Designing a Minibinder Against a Bacterial MOSC Domain Protein

The target is a MOSC domain-containing protein from bacteria, and the sequence used here may be only one domain of it. MOSC domains are best known from proteins that handle the molybdenum cofactor.

Target sequence: MLFYDDLHQYLDDQIAKLQTLKSADMPNEGVILEVLGPANDQNIESNPGGHSVTQRVDELRIDHQGILGDRHRGLTRSSRSREYPLYHRTHSQIVNRRQLMVVSEDECTALTKALGVKITPELLGANLVIRSTGETPFYLSDLPVNSYFVISGAGASEPAVPPLATLVHYVQQKGCSLTGSAVAKTHSDPELVRRFVEVSENRRGILCSVEHPVEEAVALRAGQHVFFRFPMGSCY

The site is built mainly from the target's first helices, where F3, Y4, L7, Y10, L11, I15 and L18 offer a greasy, partly aromatic surface edged by the polar or charged H8, D12 and K22. Around it lie the loop P85 to H88, then R97, N146 and Y170, and the tail from F230 to the final residue, Y236. The binder is a minibinder of 69 residues with three helices; helices 1 and 2 supply most of its contacts.

Starting design: MKAKDRFADSIISIIKVFLKEPNPELLRMAFRILIPEKKEKIRELAKEYGMSEEEIDKLFRRIEEVLNS

A model of the two together, with the target as the first chain:
């Protein structure tokens, strides 16, 4: 029953996103503004194994298993209750769809406006912050699953061949009370726990996995260009 | 790439993402039940994207192929 209900919700969410694909203002490129790595989560010490904040770093080294030195590394992982609709038994091996978290600058701005307090990528636990080239806000949470990001060098005018890296979007990042607690603690406002969960739905960024590189790690840095690509399945 | 083609690829991708799992059979069975329940909503949206009845029928045949592969 819970598994079936989770798949219902997934399908409804994805179908709703396809109305957004009709928007003429979806940008096709952007730039990495910041890269962020693990930080000490002692500021959220009441949540063991919970939300981990990030901190700005000069580079993130990535390969097919994700970020070097990060706790979310791996091609697969054991299932948890938070991974709908993939749960059907405990300890099932599932594809690791959570190698890194990506947020847009516009998502952080939208959350800040909605909550009336500053919401930083660090507080969200983001690993990459992307700014789109368009004039209208760009929310990564609006991208359909299987969208991918071709990362190229700084100043690139077209996608690199081969790309520096390719990231694939599989799962929208959900609002959660653990992140809400970090926000509430940071801003000394306990109402923010509930409010964060409410307003962050569909505005908290996305989870990605590294498709390339496979073997040798590469460095992601601020200033590198990103080209967004919608899913290319087949001519049906 | 036309908007209707992006829509069709996105519908297919919604399903395909879960067929990458090491043990996808429960998900495949669940989608066989759930996709028909969403058929009218998908059809209405496909028409908004400019798909003809023939193209919509082809899309649902492709969905069946994916679920049976």
């Amino acid at each position: 029953m819970l598994f079936y209900d989770d798949l219902h919700q997934y399908l409804d969410d994805q179908i709703a996103k396809l109305q957004t694909l009709k928007s003429a203002d979806m940008p096709n490129e952007g730039v990495i503004l910041e890269v962020l790595g693990p930080a000490n989560d002692q500021n959220i010490e009441s949540n063991p194994g919970g939300h981990s904040v990030t901190q700005r770093v000069d580079e993130l080294r990535i390969d097919h298993q994700g970020i070097l030195g990060d706790r979310h590394r791996g091609l697969t992982r054991s299932s948890r209750s938070r991974e709908y609709p993939l749960y059907h038994r405990t300890h099932s091996q599932i594809v690791n769809r959570r190698q890194l978290m990506v947020v847009s600058e516009d998502e952080c701005t939208a959350l800040t406006k909605a909550l009336g307090v500053k919401i930083t990528p660090e507080l969200l636990g983001a690993n990459l912050v992307i700014r789109s080239t368009g004039e209208t806000p760009f929310y990564l949470s609006d991208l359909p699953v299987n969208s991918y990001f071709v990362i190229s060098g700084a100043g690139a005018s077209e996608p690199a061949v081969p790309p520096l890296a390719t990231l694939v979007h599989y799962v929208q990042q959900k609002g959660c009370s653990l992140t809400g607690s970090a926000v509430a603690k940071t801003h000394s406002d306990p109402e923010l726990v509930r409010r964060f969960v409410e307003v962050s739905e569909n505005r908290r960024g996305i989870l990605c996995s590294v498709e390339h590189p496979v073997e040798e790690a590469v460095a992601l840095r601020a200033g590198q260009h990103v080209f967004f690509r919608f899913p290319m399945g087949s001519c049906y | 790439m036309k908007a209707k083609d992006r829509f069709a690829d996105s519908i297919i991708s919604i399903i395909k993402v879960f067929l990458k799992e090491p043990n996808p059979e429960l998900l495949r069975m669940a989608f066989r039940i759930l996709i028909p329940e969403k058929k009218e909503k998908i059809r209405e949206l496909a028409k908004e994207y400019g798909m003809s009845e023939e193209e919509i029928d082809k899309l649902f045949r492709r969905i069946e192929e994916v679920l049976n592969s």

Nothing here has been made or tested in a laboratory: the structures are models, and every binding effect is a prediction.

1. What does a charge do where the binder meets nothing? K16->Q changes a helix 1 residue that has no steady contact with the target. The mutant is predicted to bind better and becomes the template. Q16 finds no target partner either, though elsewhere binder L27 now reaches Y87 and A30 reaches Y4. The replacement removes a positive charge, but the contacts do not show why that should help.

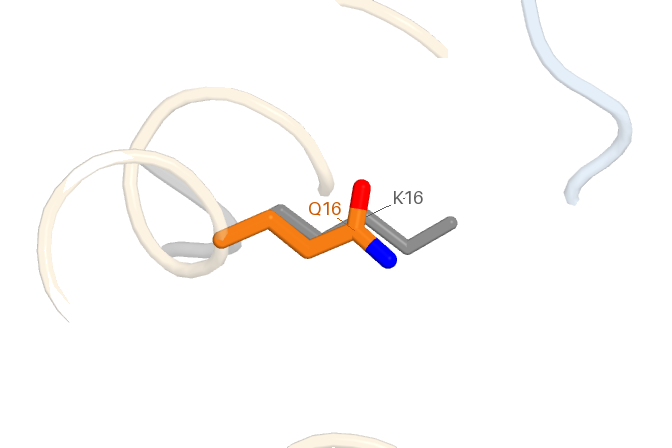
Close-up of K16->Q, with the old side chain gray, the new one orange and target residues blue; none is close enough to be drawn. Throughout, dashed lines are the polar contacts of just the one model drawn; a bond that most other predictions lack is treated as absent in the text.

2. Can helix 2 trade length and charge for compact, branched side chains? The mutant is L34->V/K38->I. In the template, L34 lies against Y4, L7, H8 and L11, while K38 hydrogen-bonds to H8, forms a salt bridge with D12 and touches L11 and I15. Predicted affinity decreases, and the template stays. V34 loses L7, and I38 keeps only H8 and L11. A likely reason is that an uncharged isoleucine cannot answer D12, though the pair does not show which replacement costs more.

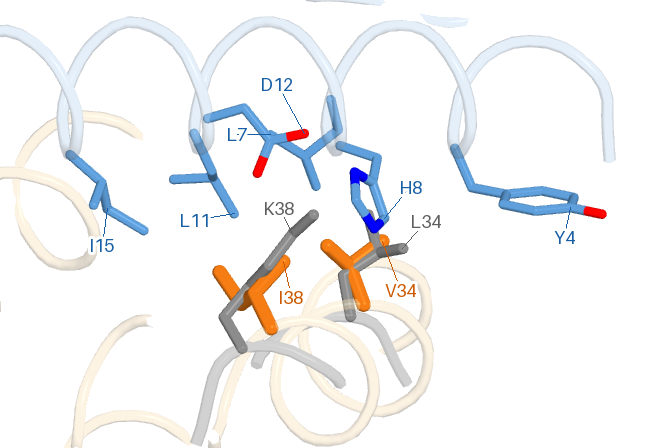
Close-up of L34->V/K38->I, with target residues including Y4, H8, L11 and D12.

3. Does a residue on helix 3, away from the target, matter? L59->M tests one that has no steady target contact. The mutant ranks worse, so the template is kept. M59 comes only marginally near Y236, while binder I14, on helix 1, loses its backbone hydrogen bond to Y10. L59 may serve the binder's own packing, but the contacts cannot confirm that.

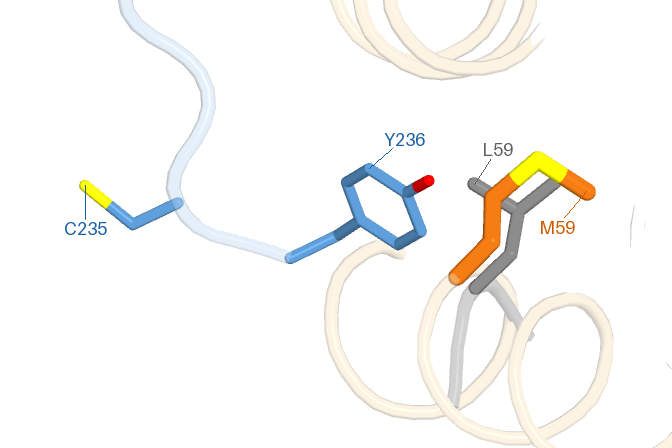
Close-up of L59->M, with target residues C235 and Y236.

4. If leucine suits a greasy pocket, does the more flexible methionine suit it too? L27->M alters a helix 2 residue that touches L7, L86 and Y87. By the score, the mutant is inferior, and the template remains. M27 meets F3 and L86 but gives up L7 and Y87; I14 also loses Y10, and A30 loses Y4. Since this is a single replacement, the drop belongs to it, and leucine's shape probably fills this spot better.

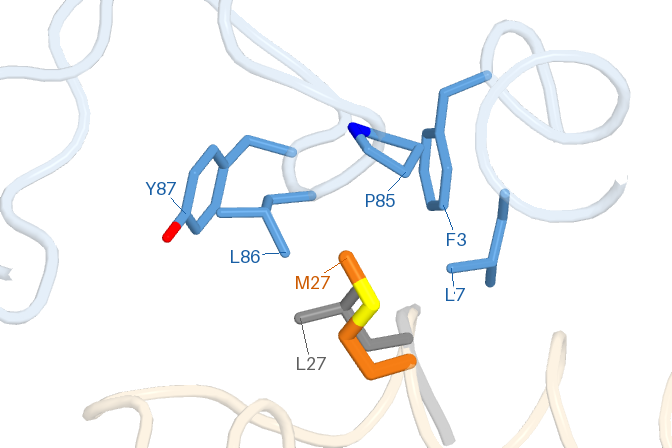
Close-up of L27->M, with target residues including F3, L7, L86 and Y87.

5. What if one positive charge leaves helix 2 and another arrives nearby? K41->M/Y49->R does both. K41 makes a salt bridge with D12 and rests on I15; Y49 lies against L18 and hydrogen-bonds to its backbone. The mutant ranks far worse and is not carried forward. M41 keeps I15 but not the salt bridge. R49 bonds to the backbones of L18, Q19 and L21, yet loses its packing against L18. Arginine may also sit poorly near the positive K22, although the two replacements cannot be separated.

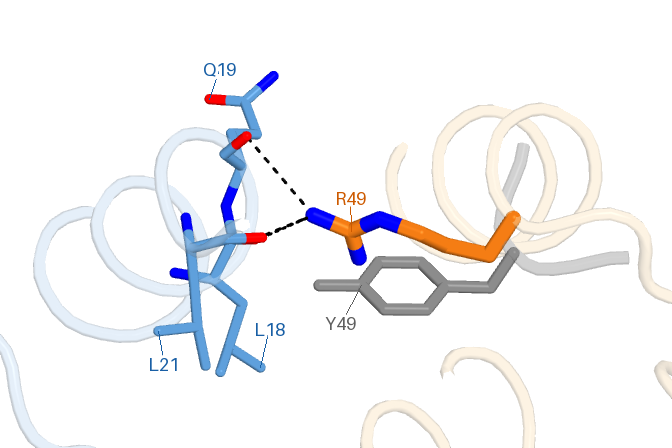
Close-up of Y49->R, with target residues L18, Q19 and L21.

6. Would a large aromatic at the end of helix 1 do more than an acid? The mutant is E21->W/L26->Q. E21 forms a salt bridge with R97, hydrogen-bonds to the backbone of V95 and touches Y87, I94 and V95; L26, at the start of helix 2, touches L86 and H88. Predicted affinity decreases sharply, leaving the template in place. W21 lies on L86, Y87 and R97, and Q26 on F3. Tryptophan cannot replace the acid's charge pairing with R97, a plausible part of the loss, with Q26 perhaps adding to it.

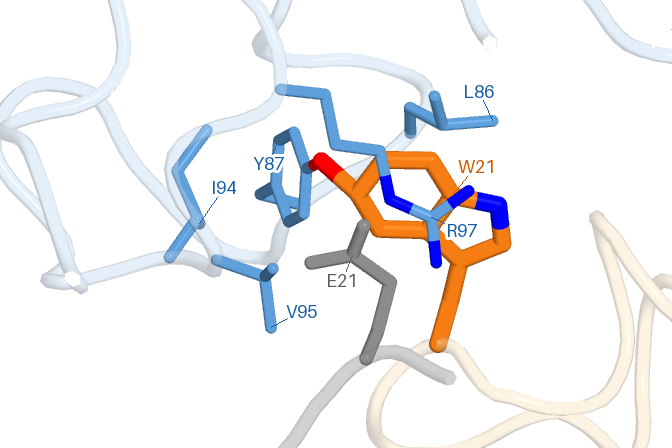
Close-up of E21->W, with target residues including L86, Y87, V95 and R97.

7. Is tyrosine, which is aromatic but also polar, a better compromise? S13->Y/E21->Y places two on helix 1. S13 touches and hydrogen-bonds to N146, while E21 has the same partners as before. This mutant, too, is predicted to bind far worse, and the template holds. Y13 spreads over V145, N146 and Y170, but Y21 keeps only Y87. More aromatic surface evidently does not make up for what is lost, and the missing acid opposite R97 is again a reasonable suspect.

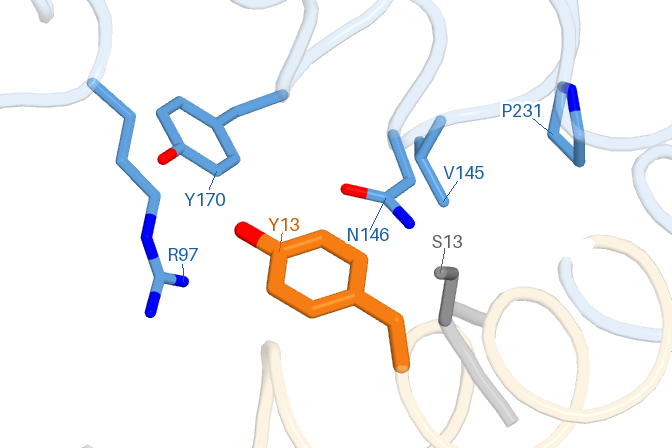
Close-up of S13->Y, with target residues including V145, N146 and Y170.

8. Could position 34 take a polar side chain while position 49 takes a bigger ring? In L34->Q/Y49->W, L34 starts out against Y4, L7, H8 and L11, and Y49 against L18, with a hydrogen bond to that residue's backbone. The mutant is superior by the score and becomes the new template. Q34 touches L7 and H8 and hydrogen-bonds to H8, including its backbone. W49 keeps the bond to L18 and extends over L21 and K22. A polar group beside H8 and a broader aromatic surface both make sense here, even though K41 loses its salt bridge with D12. Which replacement helps more is not resolved.

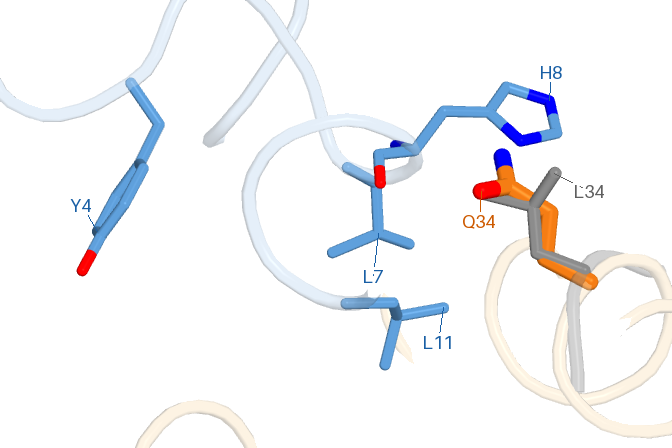
Close-up of L34->Q, with target residues Y4, L7, H8 and L11.

9. What happens if leucine returns at 34 while W49 stays? D9->N/Q34->L also changes D9, a helix 1 residue touching G233. The result is a near tie, and the template is retained. L34 recovers Y4 and L11 but loses the hydrogen bonds at H8; N9 gains a bond to the backbone of P231. Greasy contact and hydrogen bonding may roughly balance at 34, although N9 could be hiding a difference.

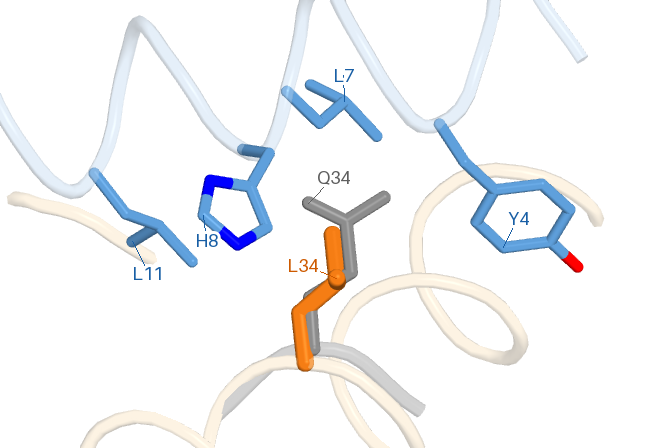
Close-up of Q34->L, with target residues Y4, L7, H8 and L11.

10. Can weakly engaged residues be put to better use? K20->W/E37->H takes K20, loosely placed near V95, R97 and Y170, and E37, at the fringe of H8. Predicted affinity is essentially unchanged, so the template stands. W20 settles against Y170, while H37 has no steady contact. An aromatic partner for Y170 is reasonable chemistry, but F18 loses L86 and W49 loses L18, which may cancel any benefit.

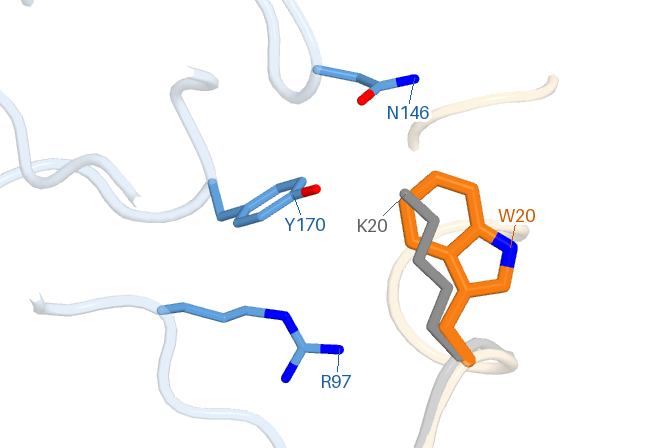
Close-up of K20->W, with target residues R97, N146 and Y170.

11. Does a long, charged side chain improve on leucine near the 85 to 88 loop? The mutant is I12->T/L26->R. I12 only grazes S234, and L26 rests on H88. It ranks worse, and the template is unchanged. T12 touches nothing steadily; R26 reaches L86 and Y87 and hydrogen-bonds to the backbone of Y87. That added bond does not rescue the design, perhaps because burying arginine's charge is costly, though I12->T may share the blame.

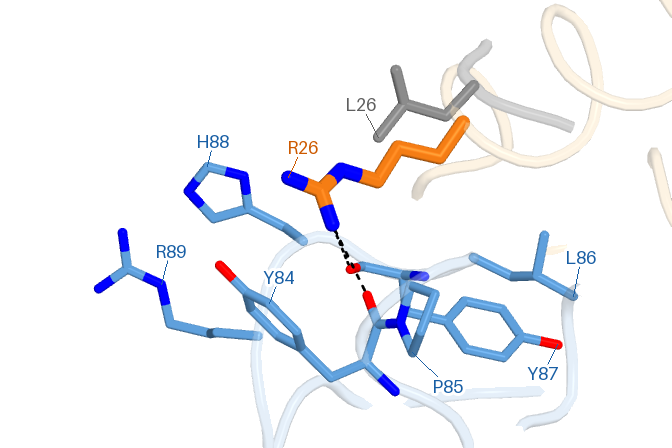
Close-up of L26->R, with target residues including L86, Y87 and H88.

12. How much can one small trim on helix 3 matter? V66->A shortens a residue with no steady target contact. The mutant is predicted to bind far worse, and the template survives. A66 touches nothing on the target either, while binder A8 and K58 both lose Y236. Alanine is smaller, so the binder's own packing may loosen, but the contacts do not account for so large a drop.

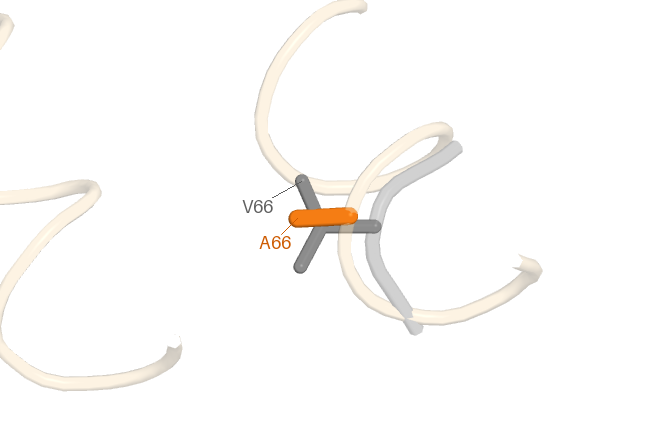
Close-up of V66->A, with no target residue close enough to be drawn.

13. And what of a swap that preserves charge, out of the target's reach? R43->K makes one on helix 2, at a residue without steady contact. The score barely distinguishes the mutant from the template, which is kept. K43 remains free of the target; L27 gains L7 and Y87, while F31 loses Y10. Keeping the positive charge probably keeps the change mild.

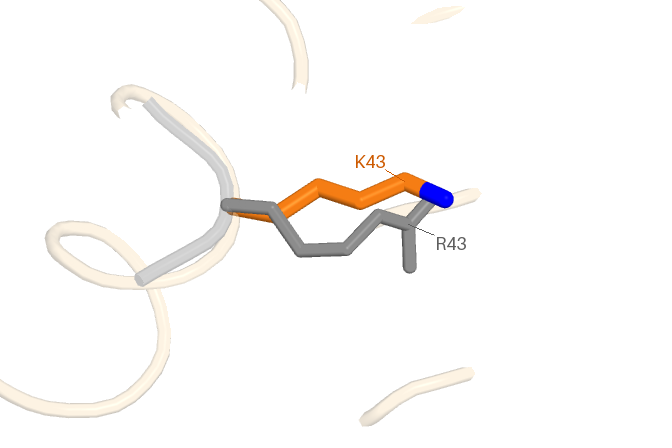
Close-up of R43->K, with no target residue close enough to be drawn.

14. Should helix 1 give up a phenylalanine that already touches the target? F18->K/P22->A replaces F18, which lies on Y10, L86 and Y87, and P22, which is only loosely near Q93, I94 and V95. The mutant ranks better and becomes the template. K18 runs along L7 and Y10, and A22 meets L86 and Y87; L26 also gains F3 and P85. Lysine can offer a greasy chain to the target while its charge stays in water, a plausible advantage, but the two replacements share the credit.

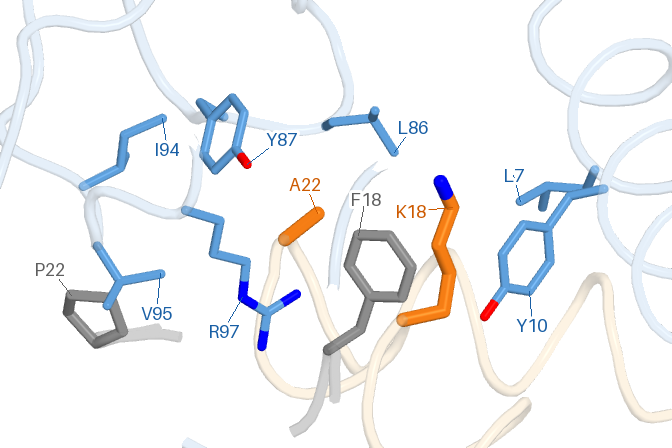
Close-up of F18->K/P22->A, with target residues including L7, Y10, L86 and Y87.

15. Is a rigid residue acceptable at 18? K18->P/I33->L replaces K18, on L7 and Y10, and I33, a helix 2 residue at the edge of Y4. Predicted affinity decreases, and the template remains. P18 keeps only Y10, L33 meets Y4 more firmly, and V17 loses its backbone hydrogen bond to R97. Proline tends to disrupt helices, which is the likeliest problem.

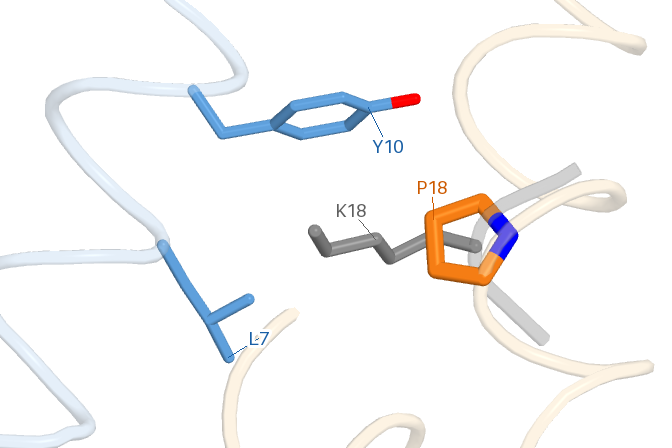
Close-up of K18->P, with target residues L7 and Y10.

16. Would shorter polar side chains do the same work? K18->N/Q34->N starts from K18 on L7 and Y10, and from Q34 touching Y4, L7 and H8 while hydrogen-bonding to the backbones of Y4 and H8. The mutant is far inferior by the score, and the template stays. N18 hydrogen-bonds to Y10 but misses L7; N34 holds only fleeting contacts and no hydrogen bond. Asparagine is probably too short here, at one position or both.

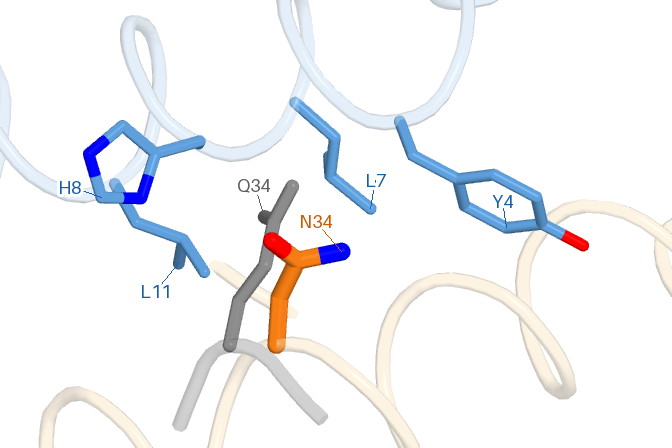
Close-up of Q34->N, with target residues Y4, L7, H8 and L11.

The best design overall is therefore the template from the F18->K/P22->A mutant, which carries K16->Q/F18->K/P22->A/L34->Q/Y49->W relative to the start. It is predicted to bind far better than the starting design, and its modelled interface is confident.

Final design: MKAKDRFADSIISIIQVKLKEANPELLRMAFRIQIPEKKEKIRELAKEWGMSEEEIDKLFRRIEEVLNS

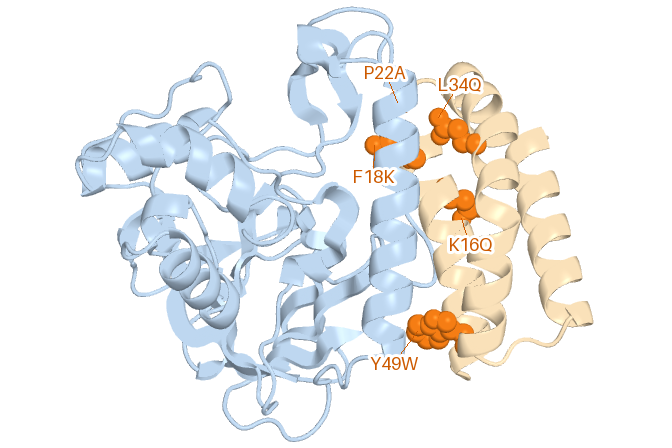
The whole final complex, with the target pale blue, the binder pale orange and the side chains that differ from the start shown as orange spheres.

What does this target want from a binder? The predictions favor a greasy core from helix 2, with L27 and F31 against the target's first helix and L26 near F3 and P85. Methionine at 27 is worse on its own; glutamine and arginine at 26 also fare badly, though never tested alone. Around that core, polar groups need the right reach. K38 pairs with D12 and H8, and position 34 accepts glutamine or leucine about equally, while the mutants with valine or asparagine there lose ground.

On helix 1, position 18 favors a long lysine over proline or asparagine, and E21 is best left acidic, since both mutants with an aromatic there fall far behind. Position 49 appears to want a broad aromatic that also bonds to the backbone of L18; the arginine mutant does poorly. Most of these readings come from paired replacements, so they are leanings rather than proofs.

Finally, avoid treating residues away from the target as free. L59 and V66 touch little or nothing, yet changing either alone lowers the predicted affinity, whereas K16->Q raises it and R43->K hardly matters.